Substitutions in a minibinder against a bacterial nicotinate-nucleotide adenylyltransferase

The target is a probable bacterial nicotinate-nucleotide adenylyltransferase, a type of enzyme involved in NAD biosynthesis. The site spans helices and loops and presents tyrosine rings alongside charged side chains.

Target sequence: MWLQAQGTFVNKSSVIGLFGGTFNPPHIGHAEIAKEAMSRFGLQKVVFIPSHIPPHKDPKNTIDASHRAEMVKLLIENKPDCIFSDYEASKRTVSYSIDTIKHYMSSFPGKKFYFITGSDAFYYIDTWKDYSDVLRLIEFIVYERENYSREKIASKFPDLKGFKWIEGAIIRIASSDIRLRLRNGENCVEELGEKVYEYIEKNGLYRK

Starting sequence of the 72-residue minibinder: MTDEEIADALYRSRARLLELLDAGFNVERVERLIDEADELIEGVFDGEPGIEEKYEKFNARFLRAVREAEAQ

Predicted structure:
Amino acid sequence: MWLQAQGTFVNKSSVIGLFGGTFNPPHIGHAEIAKEAMSRFGLQKVVFIPSHIPPHKDPKNTIDASHRAEMVKLLIENKPDCIFSDYEASKRTVSYSIDTIKHYMSSFPGKKFYFITGSDAFYYIDTWKDYSDVLRLIEFIVYERENYSREKIASKFPDLKGFKWIEGAIIRIASSDIRLRLRNGENCVEELGEKVYEYIEKNGLYRK
Amino acid sequence: MTDEEIADALYRSRARLLELLDAGFNVERVERLIDEADELIEGVFDGEPGIEEKYEKFNARFLRAVREAEAQ
Repeated sequence: MWLQAQGTFVNKSSVIGLFGGTFNPPHIGHAEIAKEAMSRFGLQKVVFIPSHIPPHKDPKNTIDASHRAEMVKLLIENKPDCIFSDYEASKRTVSYSIDTIKHYMSSFPGKKFYFITGSDAFYYIDTWKDYSDVLRLIEFIVYERENYSREKIASKFPDLKGFKWIEGAIIRIASSDIRLRLRNGENCVEELGEKVYEYIEKNGLYRK
Repeated sequence: MTDEEIADALYRSRARLLELLDAGFNVERVERLIDEADELIEGVFDGEPGIEEKYEKFNARFLRAVREAEAQ
């Protein structure tokens, strides 16, 4: 049987990862996840999409989207295959992942997309708006977080078809630990990189 | 409650709060509850001590918000 393997049906289209998260703050672990996803699964670009989060009255724990966006830009500034997107951060309300995914797919027809998320968030994907449609529309790259193993996910979703996996030994940095250490006046340059850390210090973020 | 049970409850509460936000109910109050849920979720995953007590206080406020929304 002859399959029409004309170049148009087997297009060399870019493979793009959509990497959503709070990035509060972003850190080198996020950059390592993107690097591993590109290396292992052939992504040509990774789009970092910081979420919109309403401002707290107490800024110790969460800072507004404009600061998080700037820190993401600094994290990836020397990584030409990592792209910053303000799609969610610029909105007045929270975004649903289904809408973000549909936006990118309709804006870039012919591209293949993966959604990159932590195993903790993925384990609760059944709480996402229209999650059956999400799983139908996009393939996932899941990076392991503590207590949310690949096996635990498979047990919860026995009918779920495959997803790509990045082992937890690669990522050992948590933003919440960084926030606590910064509040205590500790130096977190090794976890943040120099430019993100300098930005945090210059703007007095996560203090008090 | 176990940390897993707390995380399950927080994610379900968060999904419900997003529905209230989308409907325009008490936007400022609902946004604060979503932020609190997100902080607690991070605390559960990071093994923060005292998380169950913080969850119980959050849950009381969450349930009140839901009851008020359902009464309208």

On binder helix 1, A7, D8 and Y11 gather around target Y124, E4 forms a salt bridge with target K152, and L18 lies against target Y96. On helix 2, F45 rests against target D120, Y124 and Y148, while E42 and D46 pair with target R179 and R145, respectively.

All structures and outcomes here are computational predictions, not measurements. Each mutant is made from and compared with the working design, meaning the best design so far.

(1) D35S replaces a helix 2 aspartate that only grazes target I53, P54 and H56. Its predicted effect is favorable for binding. The serine sits against target P54 and hydrogen-bonds to its backbone, although binder D8 loses its packing with target Y124. A small, neutral hydrogen-bond donor probably suits this loop better than a carboxylate does. D35S enters the working design.

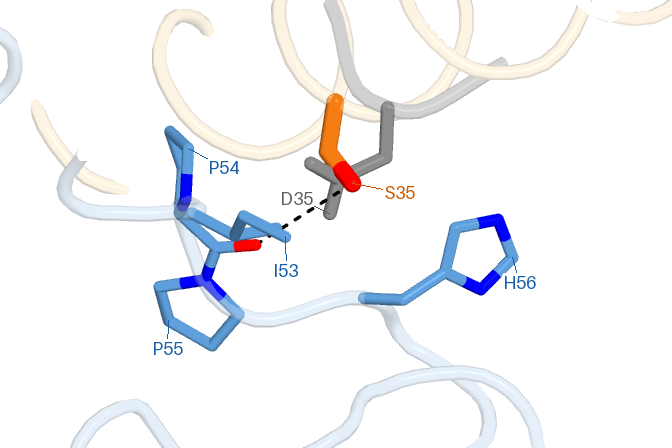
D35S beside target I53, P54, P55 and H56, with the old side chain gray, the new one orange and target residues blue. Each close-up shows one of several predicted models, with close polar atoms joined by dashes; some don't hold up in repeat predictions, and the text doesn't count them.

(2) E36R reverses the charge of a helix 2 residue in marginal contact with target H56. With E36R, the binder is predicted to bind much as before. The arginine finds no lasting partner. Elsewhere, binder R12 gains a salt bridge to target D126 and contact with target T127, while binder S35 loses its packing with target P54, changes that may offset each other. The working design keeps E36.

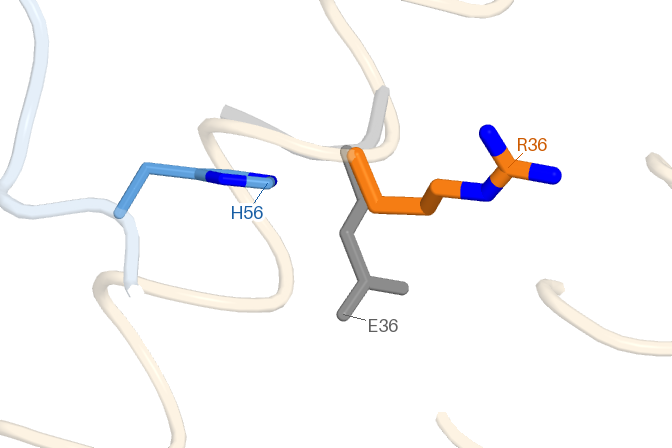
E36R shown with target H56.

(3) A7W puts tryptophan in place of a helix 1 alanine that lies against target Y124. The computed consequence is greatly weakened binding. The mutant cannot be placed reliably on the target, so its contacts are unknown. An indole is plausibly too large for the space occupied by a methyl group. A7 stays.

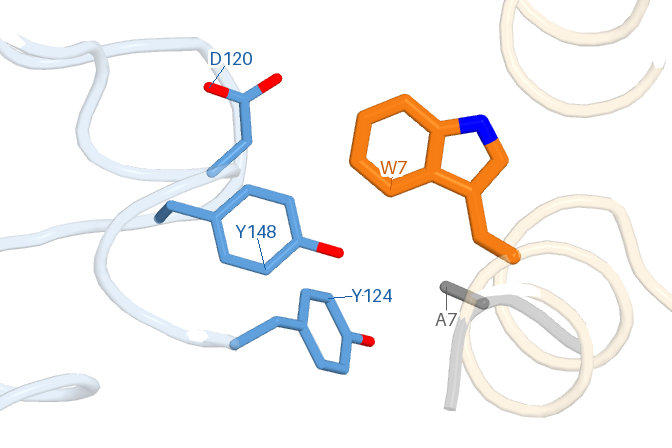
A7W shown with target D120, Y124 and Y148.

(4) E31F replaces a helix 2 glutamate that touches target P54 and hydrogen-bonds to target T93. The modelled effect is unfavorable for binding. The ring contacts target P54, T93 and V94, and binder D8 regains its packing with target Y124, but the hydrogen bond is gone. These loops may suit a flexible polar neighbor better than added hydrophobic surface. E31 is retained.

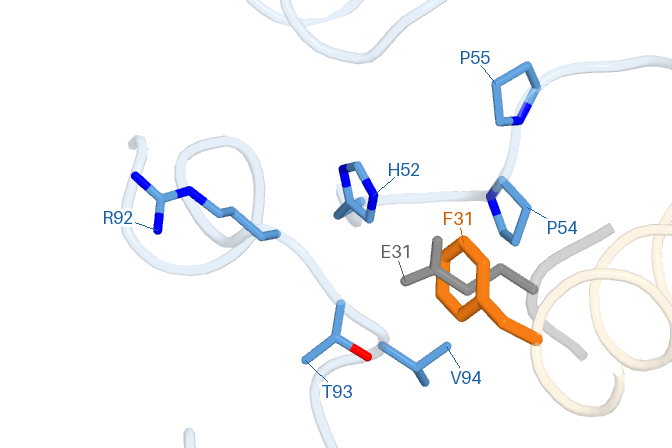
E31F shown with target H52, P54, P55, R92, T93 and V94.

(5) L18M changes a helix 1 leucine that rests against target V94 and Y96 and has a backbone hydrogen bond with the latter. With L18M, predictions suggest the binder may well bind more avidly. Methionine touches the same residues, though the hydrogen bond is absent from this model. Its unbranched chain may settle comfortably here, but the contacts do not explain the gain. L18M is carried forward.

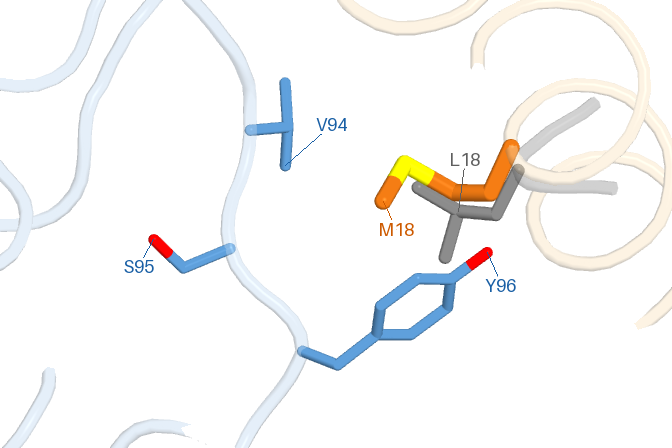
L18M shown with target V94, S95 and Y96.

(6) D8V replaces a helix 1 aspartate that now only brushes target Y124. The predicted consequence is much weaker binding. Valine makes fuller contact with that tyrosine, so the contacts offer no clear cause. The loss of charge or valine's low helix propensity could contribute. The working design keeps D8.

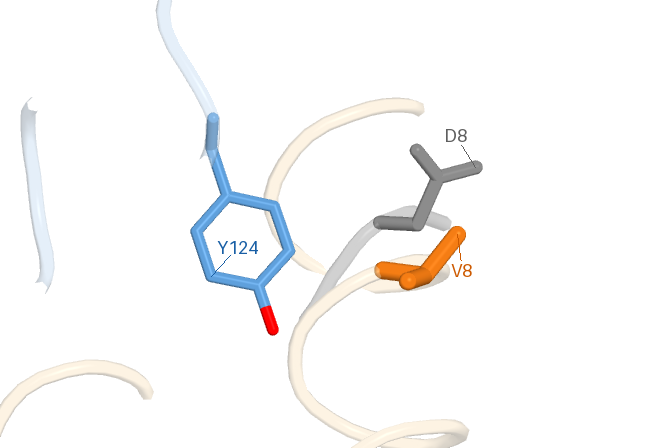
D8V shown with target Y124.

(7) R12Y alters a helix 1 arginine that has no persistent target partner in the working design. The computed effect is strongly unfavorable for binding. No dependable bound arrangement emerges, and the contacts leave the loss unexplained. Arginine might help through longer-range attraction to target D126, which it reaches in the E36R mutant. R12 stays.

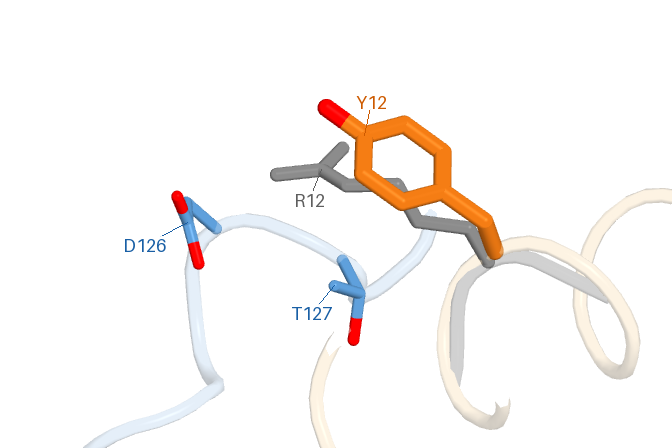
R12Y, with the mutant laid onto the earlier design's pose, shown with target D126 and T127.

(8) F45M replaces the helix 2 phenylalanine that lies against target D120, Y124 and Y148. With F45M, the binder is expected to bind more avidly. Methionine keeps the same partners, so the contacts alone do not account for the improvement. A flexible nonpolar chain may fit among the tyrosines more easily than a rigid ring. F45M joins D35S+L18M in the working design.

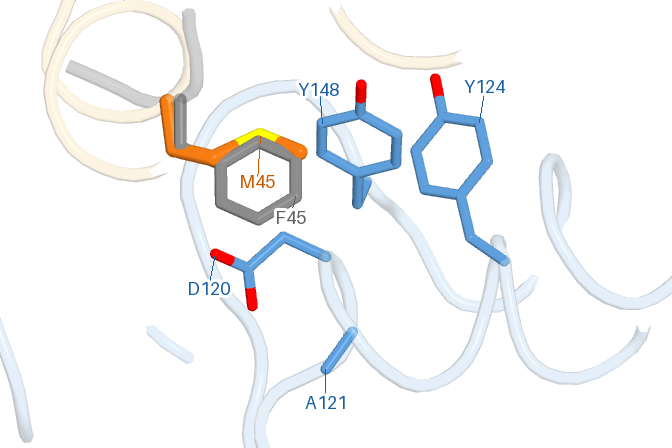
F45M shown with target D120, A121, Y124 and Y148.

(9) A7V introduces a branched side chain where the helix 1 alanine meets target Y124. The modelled consequence is sharply weakened binding. Valine still touches the tyrosine, but binder E4 loses its backbone hydrogen bond with it and binder M45 loses its packing there. Binder Y11 also parts from target T127. Together with A7W, this suggests that even modest extra bulk disturbs a close fit. A7 is retained.

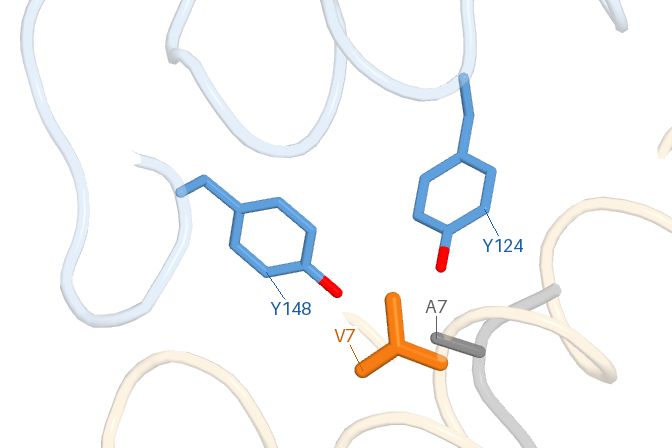
A7V shown with target Y124 and Y148.

(10) E4V replaces a helix 1 glutamate that has a hydrogen bond to target Y123, a backbone hydrogen bond with target Y124 and a salt bridge to target K152. Its predicted effect is unfavorable for binding. Valine only skims target Y124 and K152, probably because it has neither the reach nor the carboxylate to sustain this polar network. E4 stays.

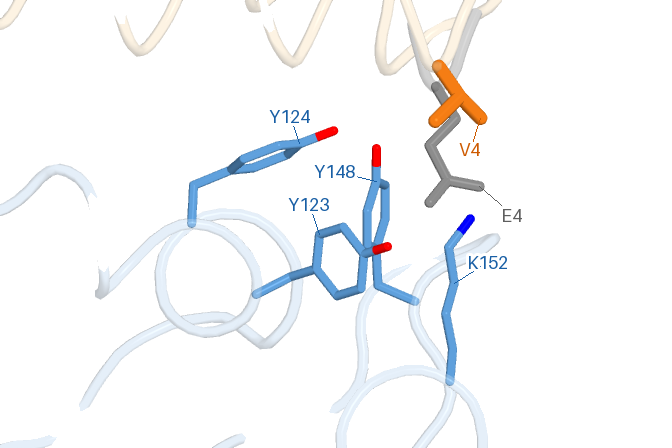
E4V shown with target Y123, Y124, Y148 and K152.

(11) M45D places an acid on helix 2 where methionine contacts target D120, Y124 and Y148. With M45D, the binder is predicted to bind far less avidly. The aspartate lies near the like-charged target D120, and the binder shifts. Binder E4 loses its backbone hydrogen bond with target Y124, and binder Y11 leaves target T127. Charge repulsion and lost nonpolar packing are the likely causes. The working design keeps M45.

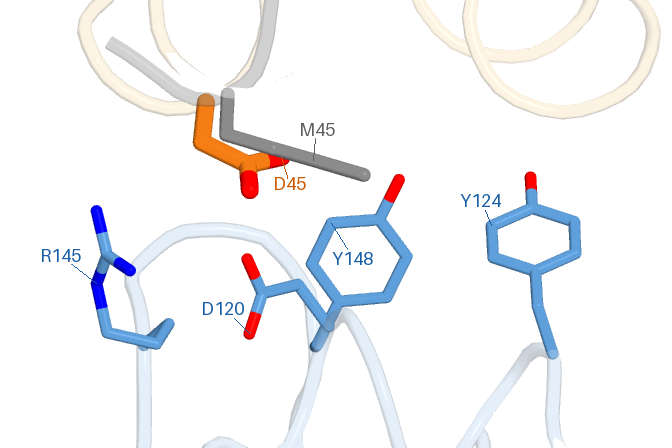
M45D shown with target D120, Y124, R145 and Y148.

(12) M18L restores leucine on helix 1, where methionine now both touches target V94 and Y96 and shows the backbone hydrogen bond with Y96. The computed consequence is essentially preserved binding. Leucine keeps these interactions. Binder E4 gains packing with target Y123, and target P54 gains contact with binder I34 and a backbone hydrogen bond from binder S35. However, binder E4 loses its backbone hydrogen bond with target Y124, and binder D46 its salt bridge to target R145. Methionine's earlier advantage may therefore depend on the rest of the design, which now includes F45M. M18 stays.

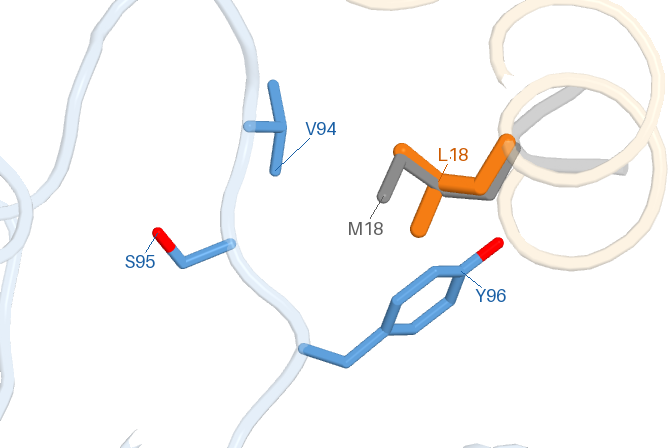
M18L shown with target V94, S95 and Y96.

(13) Y11N replaces a helix 1 tyrosine that lies against target Y124 and T127. The modelled effect is highly unfavorable for binding. Asparagine reaches only Y124, and the binder moves. Target Y124 loses its contact with binder A7 and its backbone hydrogen bond with binder E4, while binder D22 loses a hydrogen bond to target Y96. The large ring probably helps seat the whole helix. Y11 is retained.

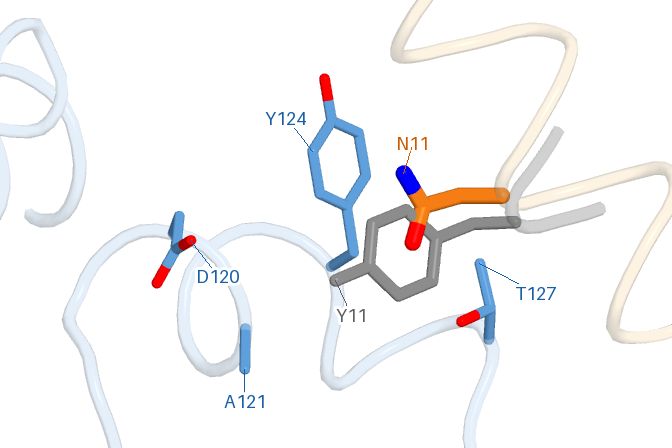
Y11N shown with target D120, A121, Y124 and T127.

(14) E4W puts an indole in place of the helix 1 glutamate linked to target Y123, Y124 and K152. With E4W, the binder is expected to bind much less avidly. Tryptophan lies against target N147, Y148 and K152 without the former polar bonds. Binder A15 and L21 gain contact with target T127 and V94, respectively, but binder Y11 leaves target T127, binder M45 leaves target Y124, and binder R32 approaches the similarly positive target K57. Bulk seems to compound the loss of the carboxylate by disturbing other contacts. E4 stays.

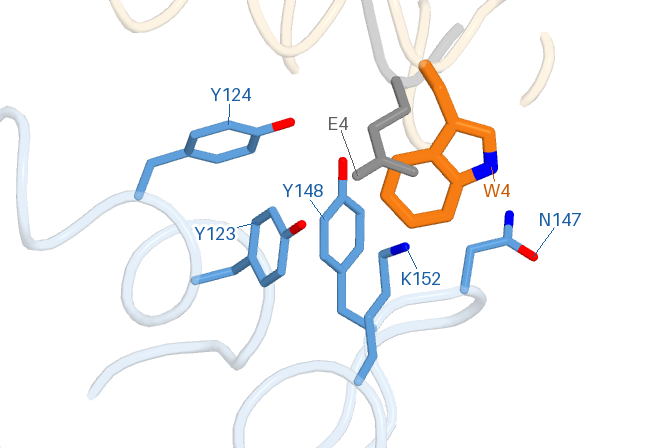
E4W shown with target Y123, Y124, N147, Y148 and K152.

(15) E4I exchanges the same glutamate, with its bonds to target Y123, Y124 and K152, for isoleucine. The predicted consequence is weakened binding. Isoleucine makes only glancing contact with target Y124, Y148 and K152, and binder Y11 loses target T127. As with valine and tryptophan, hydrophobic surface appears unable to replace the polar interactions. The working design keeps E4.

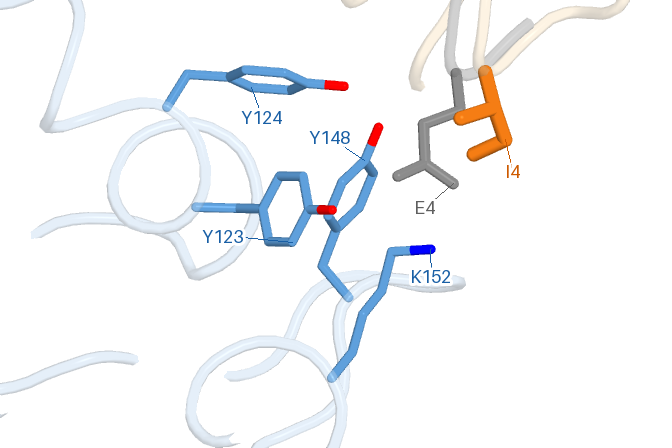
E4I shown with target Y123, Y124, Y148 and K152.

(16) M18Y introduces a ring on helix 1 where methionine meets target V94 and Y96. Its computed effect is unfavorable for binding. Tyrosine keeps the packing and backbone hydrogen bond with target Y96 but loses target V94. Binder D22 gains a salt bridge to target K129, while binder E4 loses its hydrogen bonds with target Y123 and Y124. A rigid ring may follow this loop less well than methionine or leucine. M18 is retained.

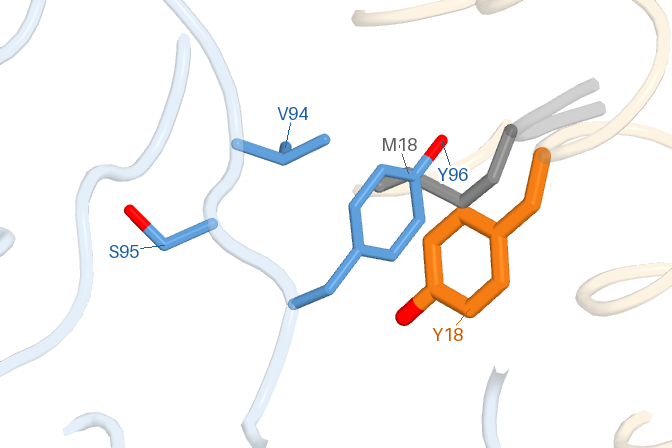
M18Y shown with target V94, S95 and Y96.

(17) M18I replaces the same methionine, lying against target V94 and Y96, with a β-branched residue. With M18I, predictions suggest the binder may well bind far less avidly. Isoleucine touches both residues but lacks the backbone hydrogen bond, and binder R32 comes close to the positive target K57. That bond is also missing in the favorable L18M mutant, so its absence is not a sufficient explanation. Branching next to the backbone may alter how the helix sits. M18 stays.

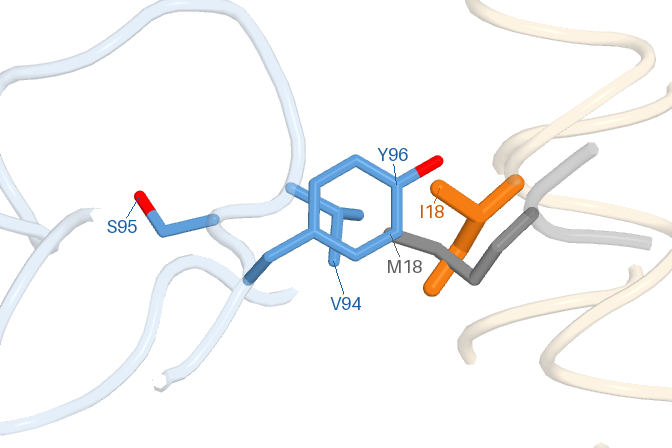
M18I shown with target V94, S95 and Y96.

(18) E31I replaces the helix 2 glutamate, which in the current working design rests against target P54. The modelled consequence is weakened binding. Isoleucine keeps that contact, so the contacts do not reveal the cause. Taken with E31F, the result suggests a preference for a polar or acidic residue. E31 is retained.

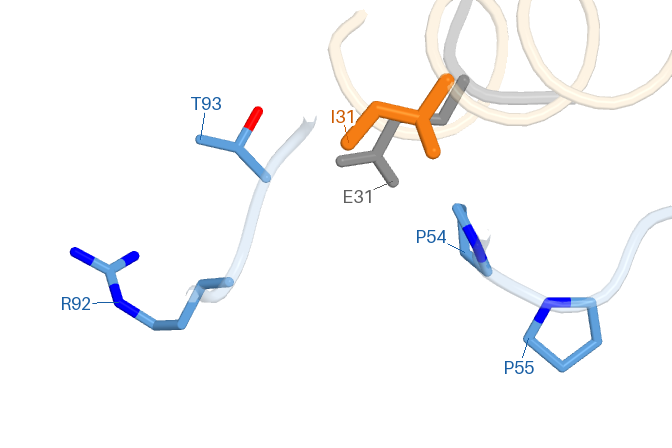
E31I shown with target P54, P55, R92 and T93.

The best design overall is D35S+L18M+F45M. It is predicted to bind far better than the starting design, and its interface is modelled with confidence.

Final sequence: MTDEEIADALYRSRARLMELLDAGFNVERVERLISEADELIEGVMDGEPGIEEKYEKFNARFLRAVREAEAQ

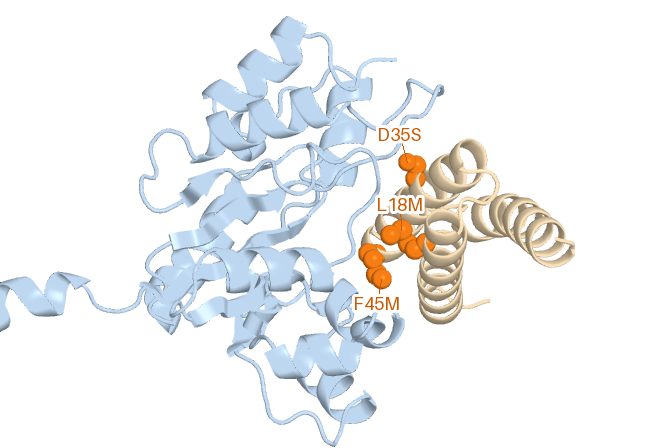
The final complex, with the target pale blue, the binder pale orange and the side chains changed by D35S+L18M+F45M as orange spheres.

The predictions favor a binder that fits closely around target Y124, with a very small side chain at binder position 7, a tyrosine at 11 and a flexible nonpolar methionine at 45. Glutamate at binder position 4 adds polar bonds to target Y123, Y124 and K152. Toward the loops, they favor methionine or leucine at 18 against target V94 and Y96, and glutamate at 31 and serine at 35 near target P54, although the serine's hydrogen bond does not persist in the final model. Binder D22, E42 and D46 also carry the interface, meeting target Y96, R179 and R145, respectively, but are untested by substitution.

The predictions disfavor extra bulk at binder position 7, hydrophobic replacements at 4 or 31, asparagine at 11, tyrosine or isoleucine at 18, and negative charge at 45 beside target D120. They also favor keeping binder D8 and R12, where the replacements tried are costly despite little direct contact with the target.